Interviewer: The target is a bacterial HTH cro/C1-type domain-containing protein: MSTETIGEKLRHIREEKELPLRKVAALLDIDVAILSKMERGERRITKEVVLKLADIYGYNADDLLVSFLSDKILYEIQDEDLGIEALKVAEERAKYIKANKKK

The starting binder is a nanobody, numbered sequentially: QVKLQESGGGLVQPGGSLRLSCASSVPISKLSSTGWYRQAPGKQRELVAGIFFDGDTEYADSVKGRFTISRDDAKNTVFLQMNSLTTEDTAVYYCNAALKKSGLLFDYWGQGTQVTVSS

Predicted complex (target, then binder):
């Protein structure tokens, strides 16, 4: 879902695997209330936590990292009139950089 | 736009106490969280304490038992009571507010207030 945050995506994965919040919070060594807030978008989620949850859930880490990075990008550009245009330029620059590294 | 104004910083001896205040330009009940971060010279900014709109709190391990975050909704003010201070608590302390917009959290920061713990 293009509007799904990383927290919402992680919640849906946990629920689909029928894992209670308390067990997952224990595996992360964090408060249950904090994990709940992360899933609801009320507490920021770190890359480290995303990677740990990918491992806990047996879920594709790259897919979760893309969602995590998408949220960070949206944070930077959401209130910028030129944000979408800047994102297009950044994508082109990133492709150029990757192509030159393979050479 | 959320504007934050800190006060209460200063010089204090080890073992002493300080109380920081942060006044918010908007009702703190409308914010997802408010809290305090600190940054010592040459170090990255770190979370010290946070209080969520529902009253739940969060503390860095290094301050648990010594610092207490609280809020007064009627005054739109968040407080940090700092007890048993050590020289390692010396830093600029920043008030932070997080506002949820379209599922994303936006941070707002105060100017910072210096806390110096020195004999």
């Amino acid at each position: 879902m293009s509007t799904e945050t990383i927290g919402e995506k992680l919640r849906h994965i946990r629920e689909e695997k029928e894992l209670p919040l308390r067990k997952v919070a224990a595996l992360l060594d964090i408060d249950v209330a904090i994990l709940s807030k992360m899933e609801r978008g009320e507490r920021r989620i770190t890359k480290e936590v995303v990677l740990k949850l990918a491992d806990i859930y047996g879920y594709n880490a790259d897919d979760l990292l893309v969602s995590f990075l998408s949220d960070k990008i949206l944070y930077e550009i959401q209130d910028e009139d030129l944000g979408i245009e800047a994102l297009k330029v950044a994508e082109e620059r990133a492709k150029y950089i990757k192509a030159n590294k393979k050479k | 736009q959320v504007k934050l104004q800190e006060s209460g910083g200063g010089l204090v001896q080890p073992g002493g106490s300080l109380r920081l205040s942060c006044a918010s330009s908007v009702p703190i009940s409308k914010l997802s969280s408010t809290g305090w971060y600190r940054q010592a010279p040459g170090k990255q900014r770190e979370l010290v304490a946070g209080i969520f709109f529902d009253g739940d709190t969060e503390y860095a391990d290094s301050v648990k038992g010594r610092f207490t975050i609280s809020r007064d909704d009627a005054k739109n003010t968040v407080f940090l009571q700092m007890n048993s201070l050590t020289t390692e608590d010396t830093a600029v302390y920043y008030c932070n507010a997080a506002l949820k917009k379209s599922g994303l959290l936006f941070d707002y920061w105060g100017q910072g207030t210096q806390v110096t713990v020195s004999s």

Designer: All structures and binding effects discussed here are computed predictions, not measurements.

Interviewer: True or false: with E58Q+L104V, the binder binds less well than the starting design, our reference.

Designer: True, as predicted. The binder's Glu58 forms a salt bridge with target Arg43, and its Leu104 rests against target Asp71 and Leu74. The variant has no reliable placement. Lost charge or shorter reach could be responsible.

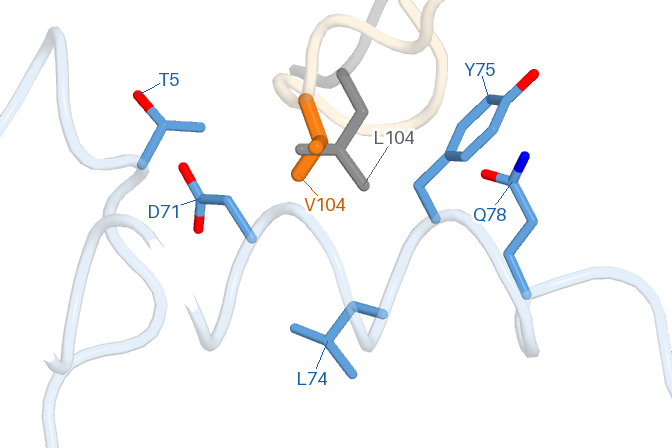
L104V, old side chain gray and new orange, with target Asp71, Leu74 and Tyr75 in blue. Dashes in these pictures mark polar contacts in a single prediction; the text counts only contacts that most of the models share.

Interviewer: Does D54Y+K100S+L105T make a weaker binder?

Designer: Yes, weaker in the model. It removes binder Asp54's charge pairing with target Lys37, shortens Lys100, which reaches target Arg40's backbone, and puts a polar residue where Leu105 lies along target Glu42, Arg43 and Arg44. No dependable complex emerges to separate these effects.

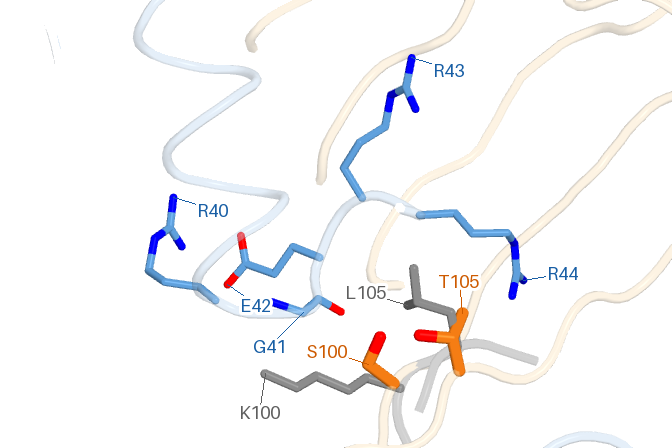
L105T and K100S overlaid on the earlier pose, beside target Arg40 through Arg44.

Interviewer: What does S102N+L105F do to affinity?

Designer: It reduces predicted affinity. Binder Ser102 hydrogen-bonds to target Gln78, which asparagine could also do, while phenylalanine may be too bulky for Leu105's place. That is inference, since the new contacts are uncertain.

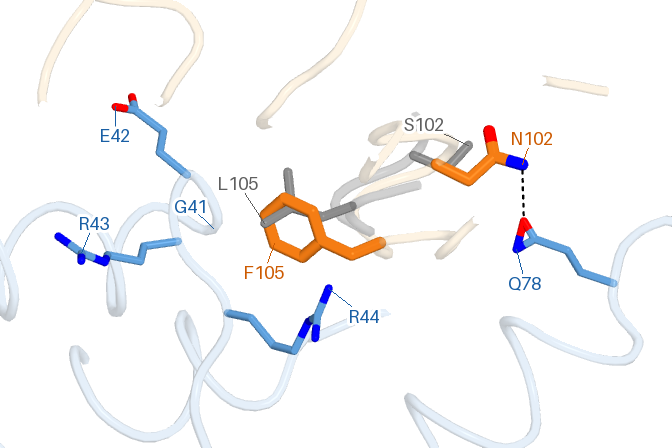
L105F and S102N with target Glu42, Arg43, Arg44 and Gln78.

Interviewer: Does T57L+K100R+K101R bind less or more avidly than the reference?

Designer: Less avidly, by prediction, and without a settled placement. Binder Thr57 has no lasting contact, whereas Lys100 meets target Arg40 and Lys101 pairs with target Asp79. Arginine preserves both charges, so charge alone cannot explain this.

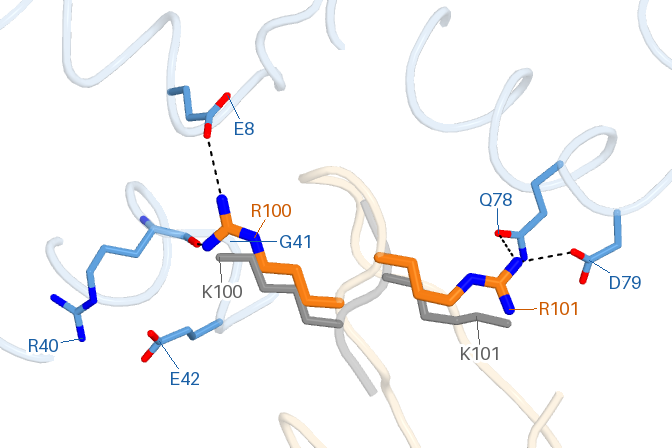
K100R and K101R with target Arg40, Gln78 and Asp79.

Interviewer: Does D54E+K100R+L105H render the binder less effective?

Designer: Yes, predicted binding falls. The binder's partners for target Lys37 and Arg40 both lengthen, and its hydrophobic Leu105 becomes a polar ring. Any of these might spoil the fit, but the model cannot position the variant convincingly.

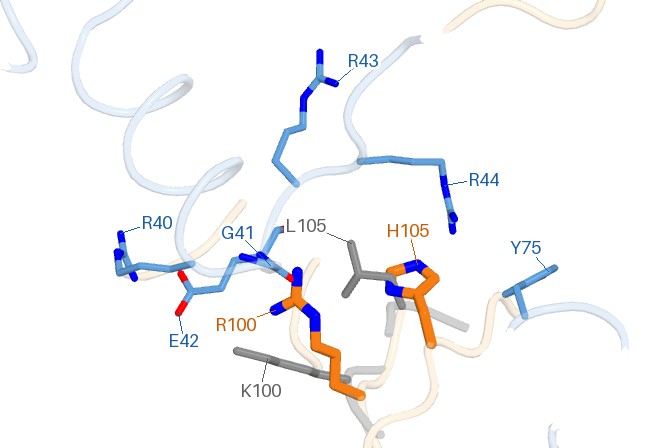
L105H and K100R overlaid on the earlier pose, near target Arg40 through Arg44.

Interviewer: Is F52S+K100R+F106Y an improvement?

Designer: No, a predicted regression, with no trustworthy geometry. Binder Phe52, in CDR2, covers target Ile34, Lys37 and Arg43, while Phe106, in CDR3, meets target Tyr75 and Gln78. Losing the Phe52 ring is a plausible cause, though K100R also keeps appearing in weaker variants.

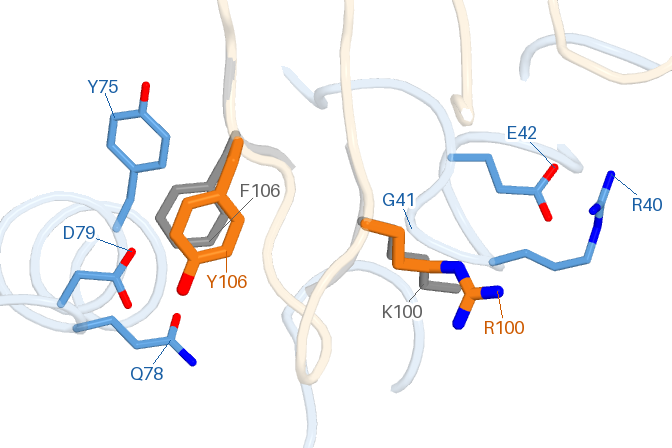
K100R and F106Y overlaid on the earlier pose, with target Arg40, Tyr75 and Gln78.

Interviewer: True or false: F53S+K101R+S102G binds less well than the reference.

Designer: False; predicted binding is about equal, so the reference stays. Binder Arg101 keeps the salt bridge to target Asp79, and position 53 has no stable contact either way. Gly102 gives up the hydrogen bond to target Gln78, suggesting that bond is dispensable.

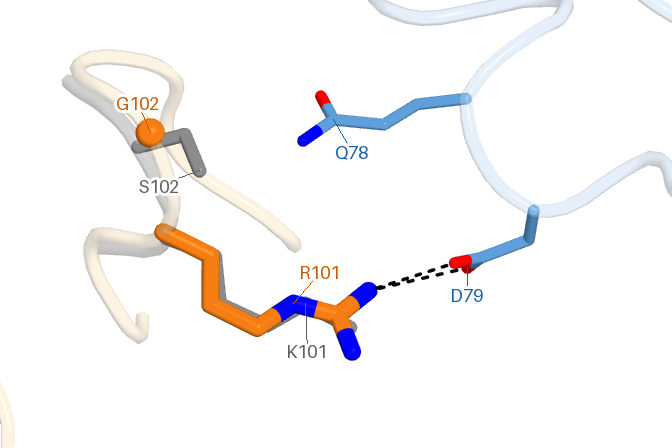
K101R and S102G with target Gln78 and Asp79.

Interviewer: Does S102G+L104H weaken binding?

Designer: Yes, the prediction is weaker, with the placement unresolved. Glycine was just tolerated at binder position 102, so suspicion falls on His104, which may suit target Leu74 less well than a hydrophobic leucine does.

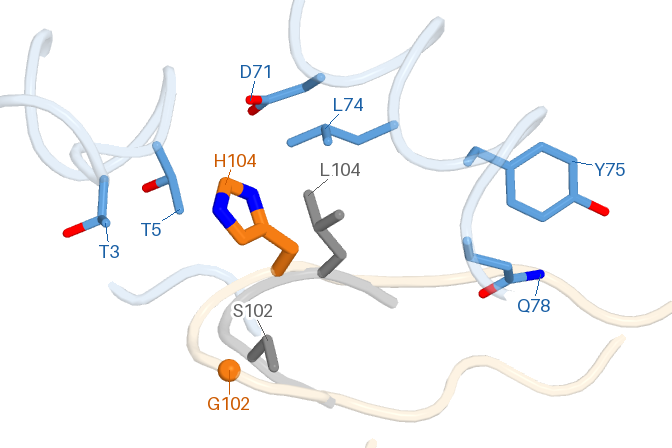
L104H and S102G with target Asp71, Leu74, Tyr75 and Gln78.

Interviewer: How does S102N+F106A affect affinity?

Designer: It raises predicted affinity, and this becomes the reference. Binder Asn102 retains the hydrogen bond to target Gln78, while Ala106 still touches target Tyr75 but no longer reaches Gln78. These contacts do not explain the gain.

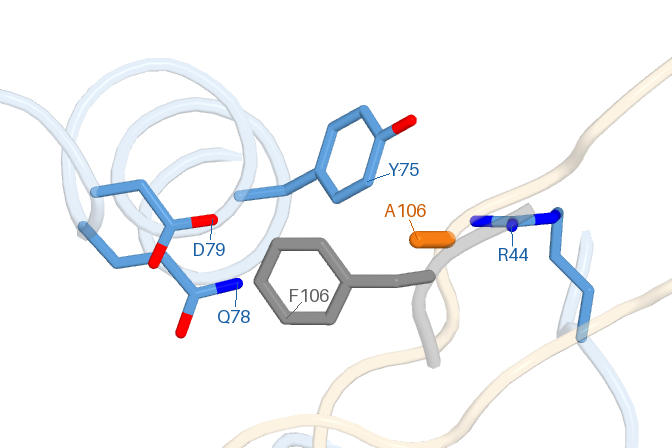
F106A with target Tyr75 and Gln78.

Interviewer: Does L104A bind less or more avidly?

Designer: Far less avidly in the prediction, with no credible complex. In the reference, binder Leu104 nestles against Asp71, Leu74 and Tyr75 on a target helix. Alanine is probably too short to cover that patch, and here the loss belongs to a single substitution.

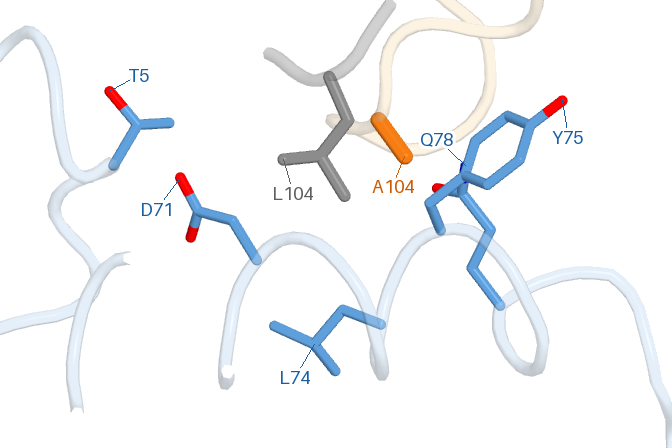
L104A overlaid on the earlier pose, facing target Asp71, Leu74 and Tyr75.

Interviewer: Does K101H make the binder less effective?

Designer: No, about equally effective as modelled, and it is not kept. Binder Lys101's salt bridge to target Asp79 gives way to a histidine hydrogen bond, plus packing against target Gln78. The exchange appears roughly even.

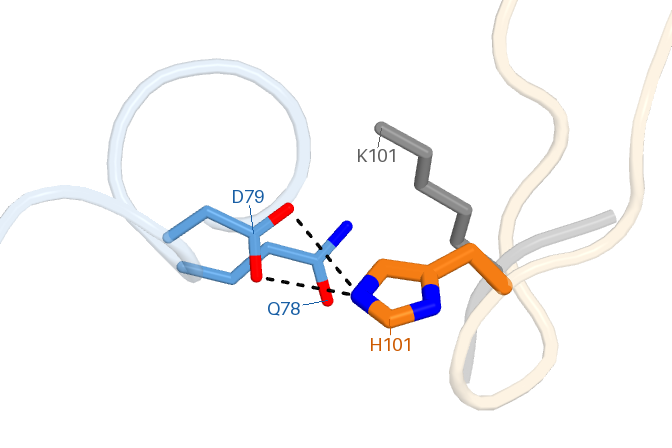
K101H with target Gln78 and Asp79.

Interviewer: Does N96Y+G103R+A106Y improve binding?

Designer: Yes, a predicted improvement, and the new reference. Binder Gly103 only grazes target Thr5, whereas Arg103 lies against it and forms a salt bridge with target Glu8. Binder Tyr106 packs against target Tyr75 and Gln78, hydrogen-bonding to the former's backbone and to the latter. Binder Asn102 loses its own bond to Gln78, and Tyr96 makes no consistent contact. The added charge pair and ring may both help.

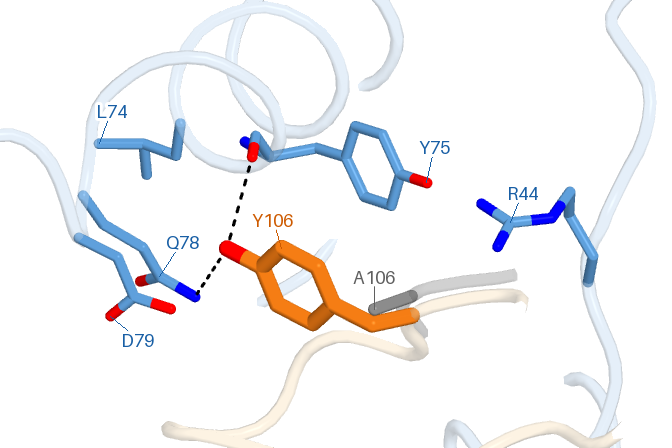
A106Y with target Leu74, Tyr75 and Gln78.

Interviewer: True or false: K101H, on this reference, weakens binding.

Designer: False; it is now predicted to bind better and is carried forward. Binder His101 keeps a backbone hydrogen bond to target Gln78, and replaces the salt bridge to target Asp79 with a hydrogen bond and packing. The same substitution was neutral earlier, so the intervening changes may have altered how the loop presents it.

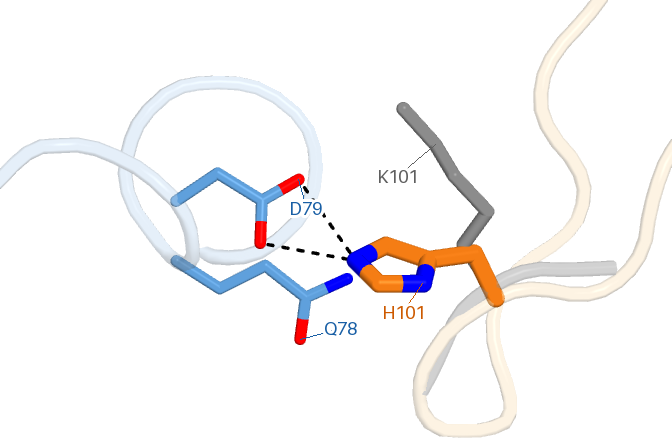
K101H beside target Gln78 and Asp79.

Interviewer: Does S33I+F53S+A98G give a weaker binder?

Designer: Stronger, in fact, by prediction, and it becomes the reference. Binder Ile33 now brushes target Glu42 and Arg43. Binder Phe53 had come to rest on Glu42; serine loses that contact, while binder Ser32 gains it. Position 98 still has no regular partner, but binder Asp107 adds a backbone hydrogen bond to target Tyr75. The benefit may be indirect, through loops settling differently.

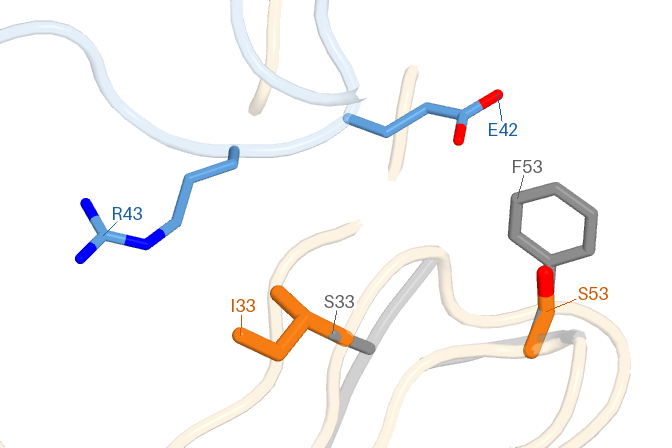
F53S and S33I with target Glu42 and Arg43.

Interviewer: What does Y106F do to affinity?

Designer: It lowers computed affinity, so tyrosine stays. The binder's ring still lies against target Tyr75 and Gln78, but both hydrogen bonds disappear, and binder Leu104 loses touch with Tyr75. Only a hydroxyl is removed, which suggests it helps anchor this part of CDR3.

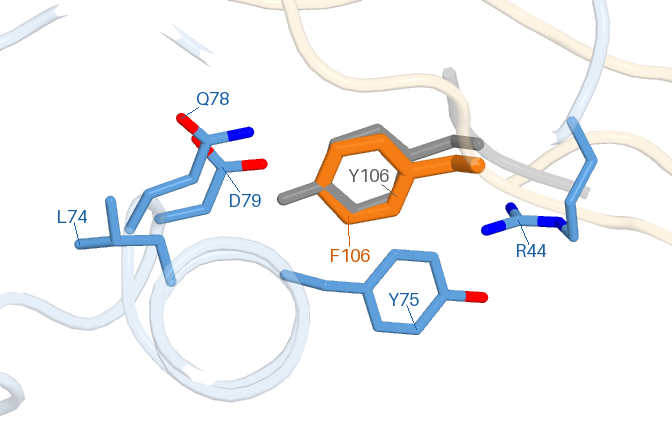
Y106F with target Tyr75 and Gln78.

Interviewer: Does R103Q+L105I+Y106G bind less or more avidly?

Designer: Far less avidly, the model says, and it finds no firm placement. The binder gives up its charge facing target Glu8 and its ring against target Tyr75, while isoleucine branches closer to the backbone that bonds to target Arg44. Their separate costs are unknown.

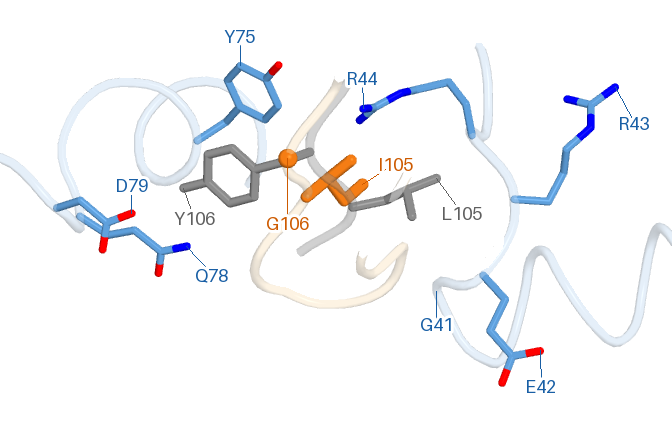
L105I and Y106G overlaid on the earlier pose, with target Arg43, Arg44, Tyr75 and Gln78.

Interviewer: Does D56W+L105E+Y106W render the binder less effective?

Designer: Yes, far less effective by prediction, with its contacts undetermined. Binder Asp56 no longer supplies a charge for target Lys37, Glu105 might be repelled by target Glu42, and Trp106 lacks tyrosine's hydroxyl. Any could contribute.

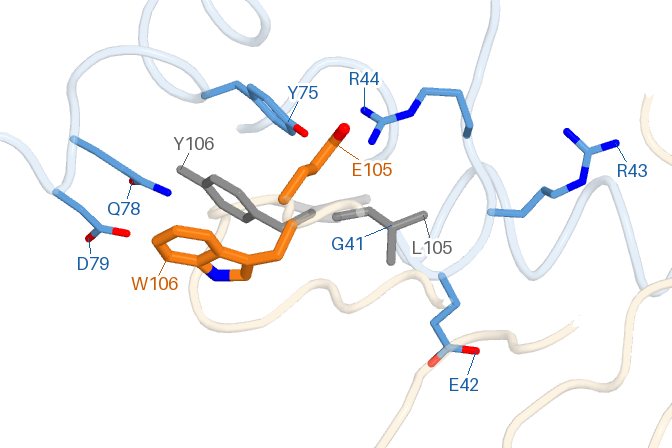
L105E and Y106W overlaid on the earlier pose, with target Glu42, Arg44, Tyr75 and Gln78.

Interviewer: Which design comes out best?

Designer: The one carrying S33I+F53S+N96Y+A98G+K101H+S102N+G103R+F106Y. It is predicted to bind far better than the start, with moderate confidence in its interface: QVKLQESGGGLVQPGGSLRLSCASSVPISKLSITGWYRQAPGKQRELVAGIFSDGDTEYADSVKGRFTISRDDAKNTVFLQMNSLTTEDTAVYYCYAGLKHNRLLYDYWGQGTQVTVSS

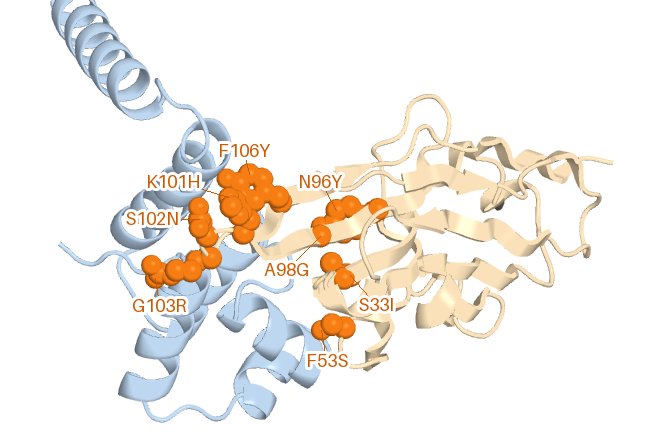
The final complex, target pale blue and binder pale orange, with side chains that differ from the start as orange spheres.

Interviewer: What does this target want from a binder?

Designer: Most clearly, the predictions favor leucine at binder position 104 against target Asp71, Leu74 and Tyr75, and tyrosine at 106, hydrogen-bonding to target Tyr75 and Gln78. Histidine at 101, facing target Asp79, helps in the later background.

Other preferences rest on contacts and combined substitutions. In CDR3, they are Arg103 for target Glu8, Lys100 for target Arg40's backbone, Leu105 along target Glu42 to Arg44, and Asp107 for target Arg44. In CDR2, they are an aromatic Phe52 over target Ile34, with acidic Asp54, Asp56 and Glu58 meeting target Lys37 and Arg43.

The predictions argue against shrinking binder Leu104 or removing Tyr106's hydroxyl. Every variant replacing Leu105, Lys100, Phe52 or a CDR2 acid also fares worse, although none of those substitutions is tested alone.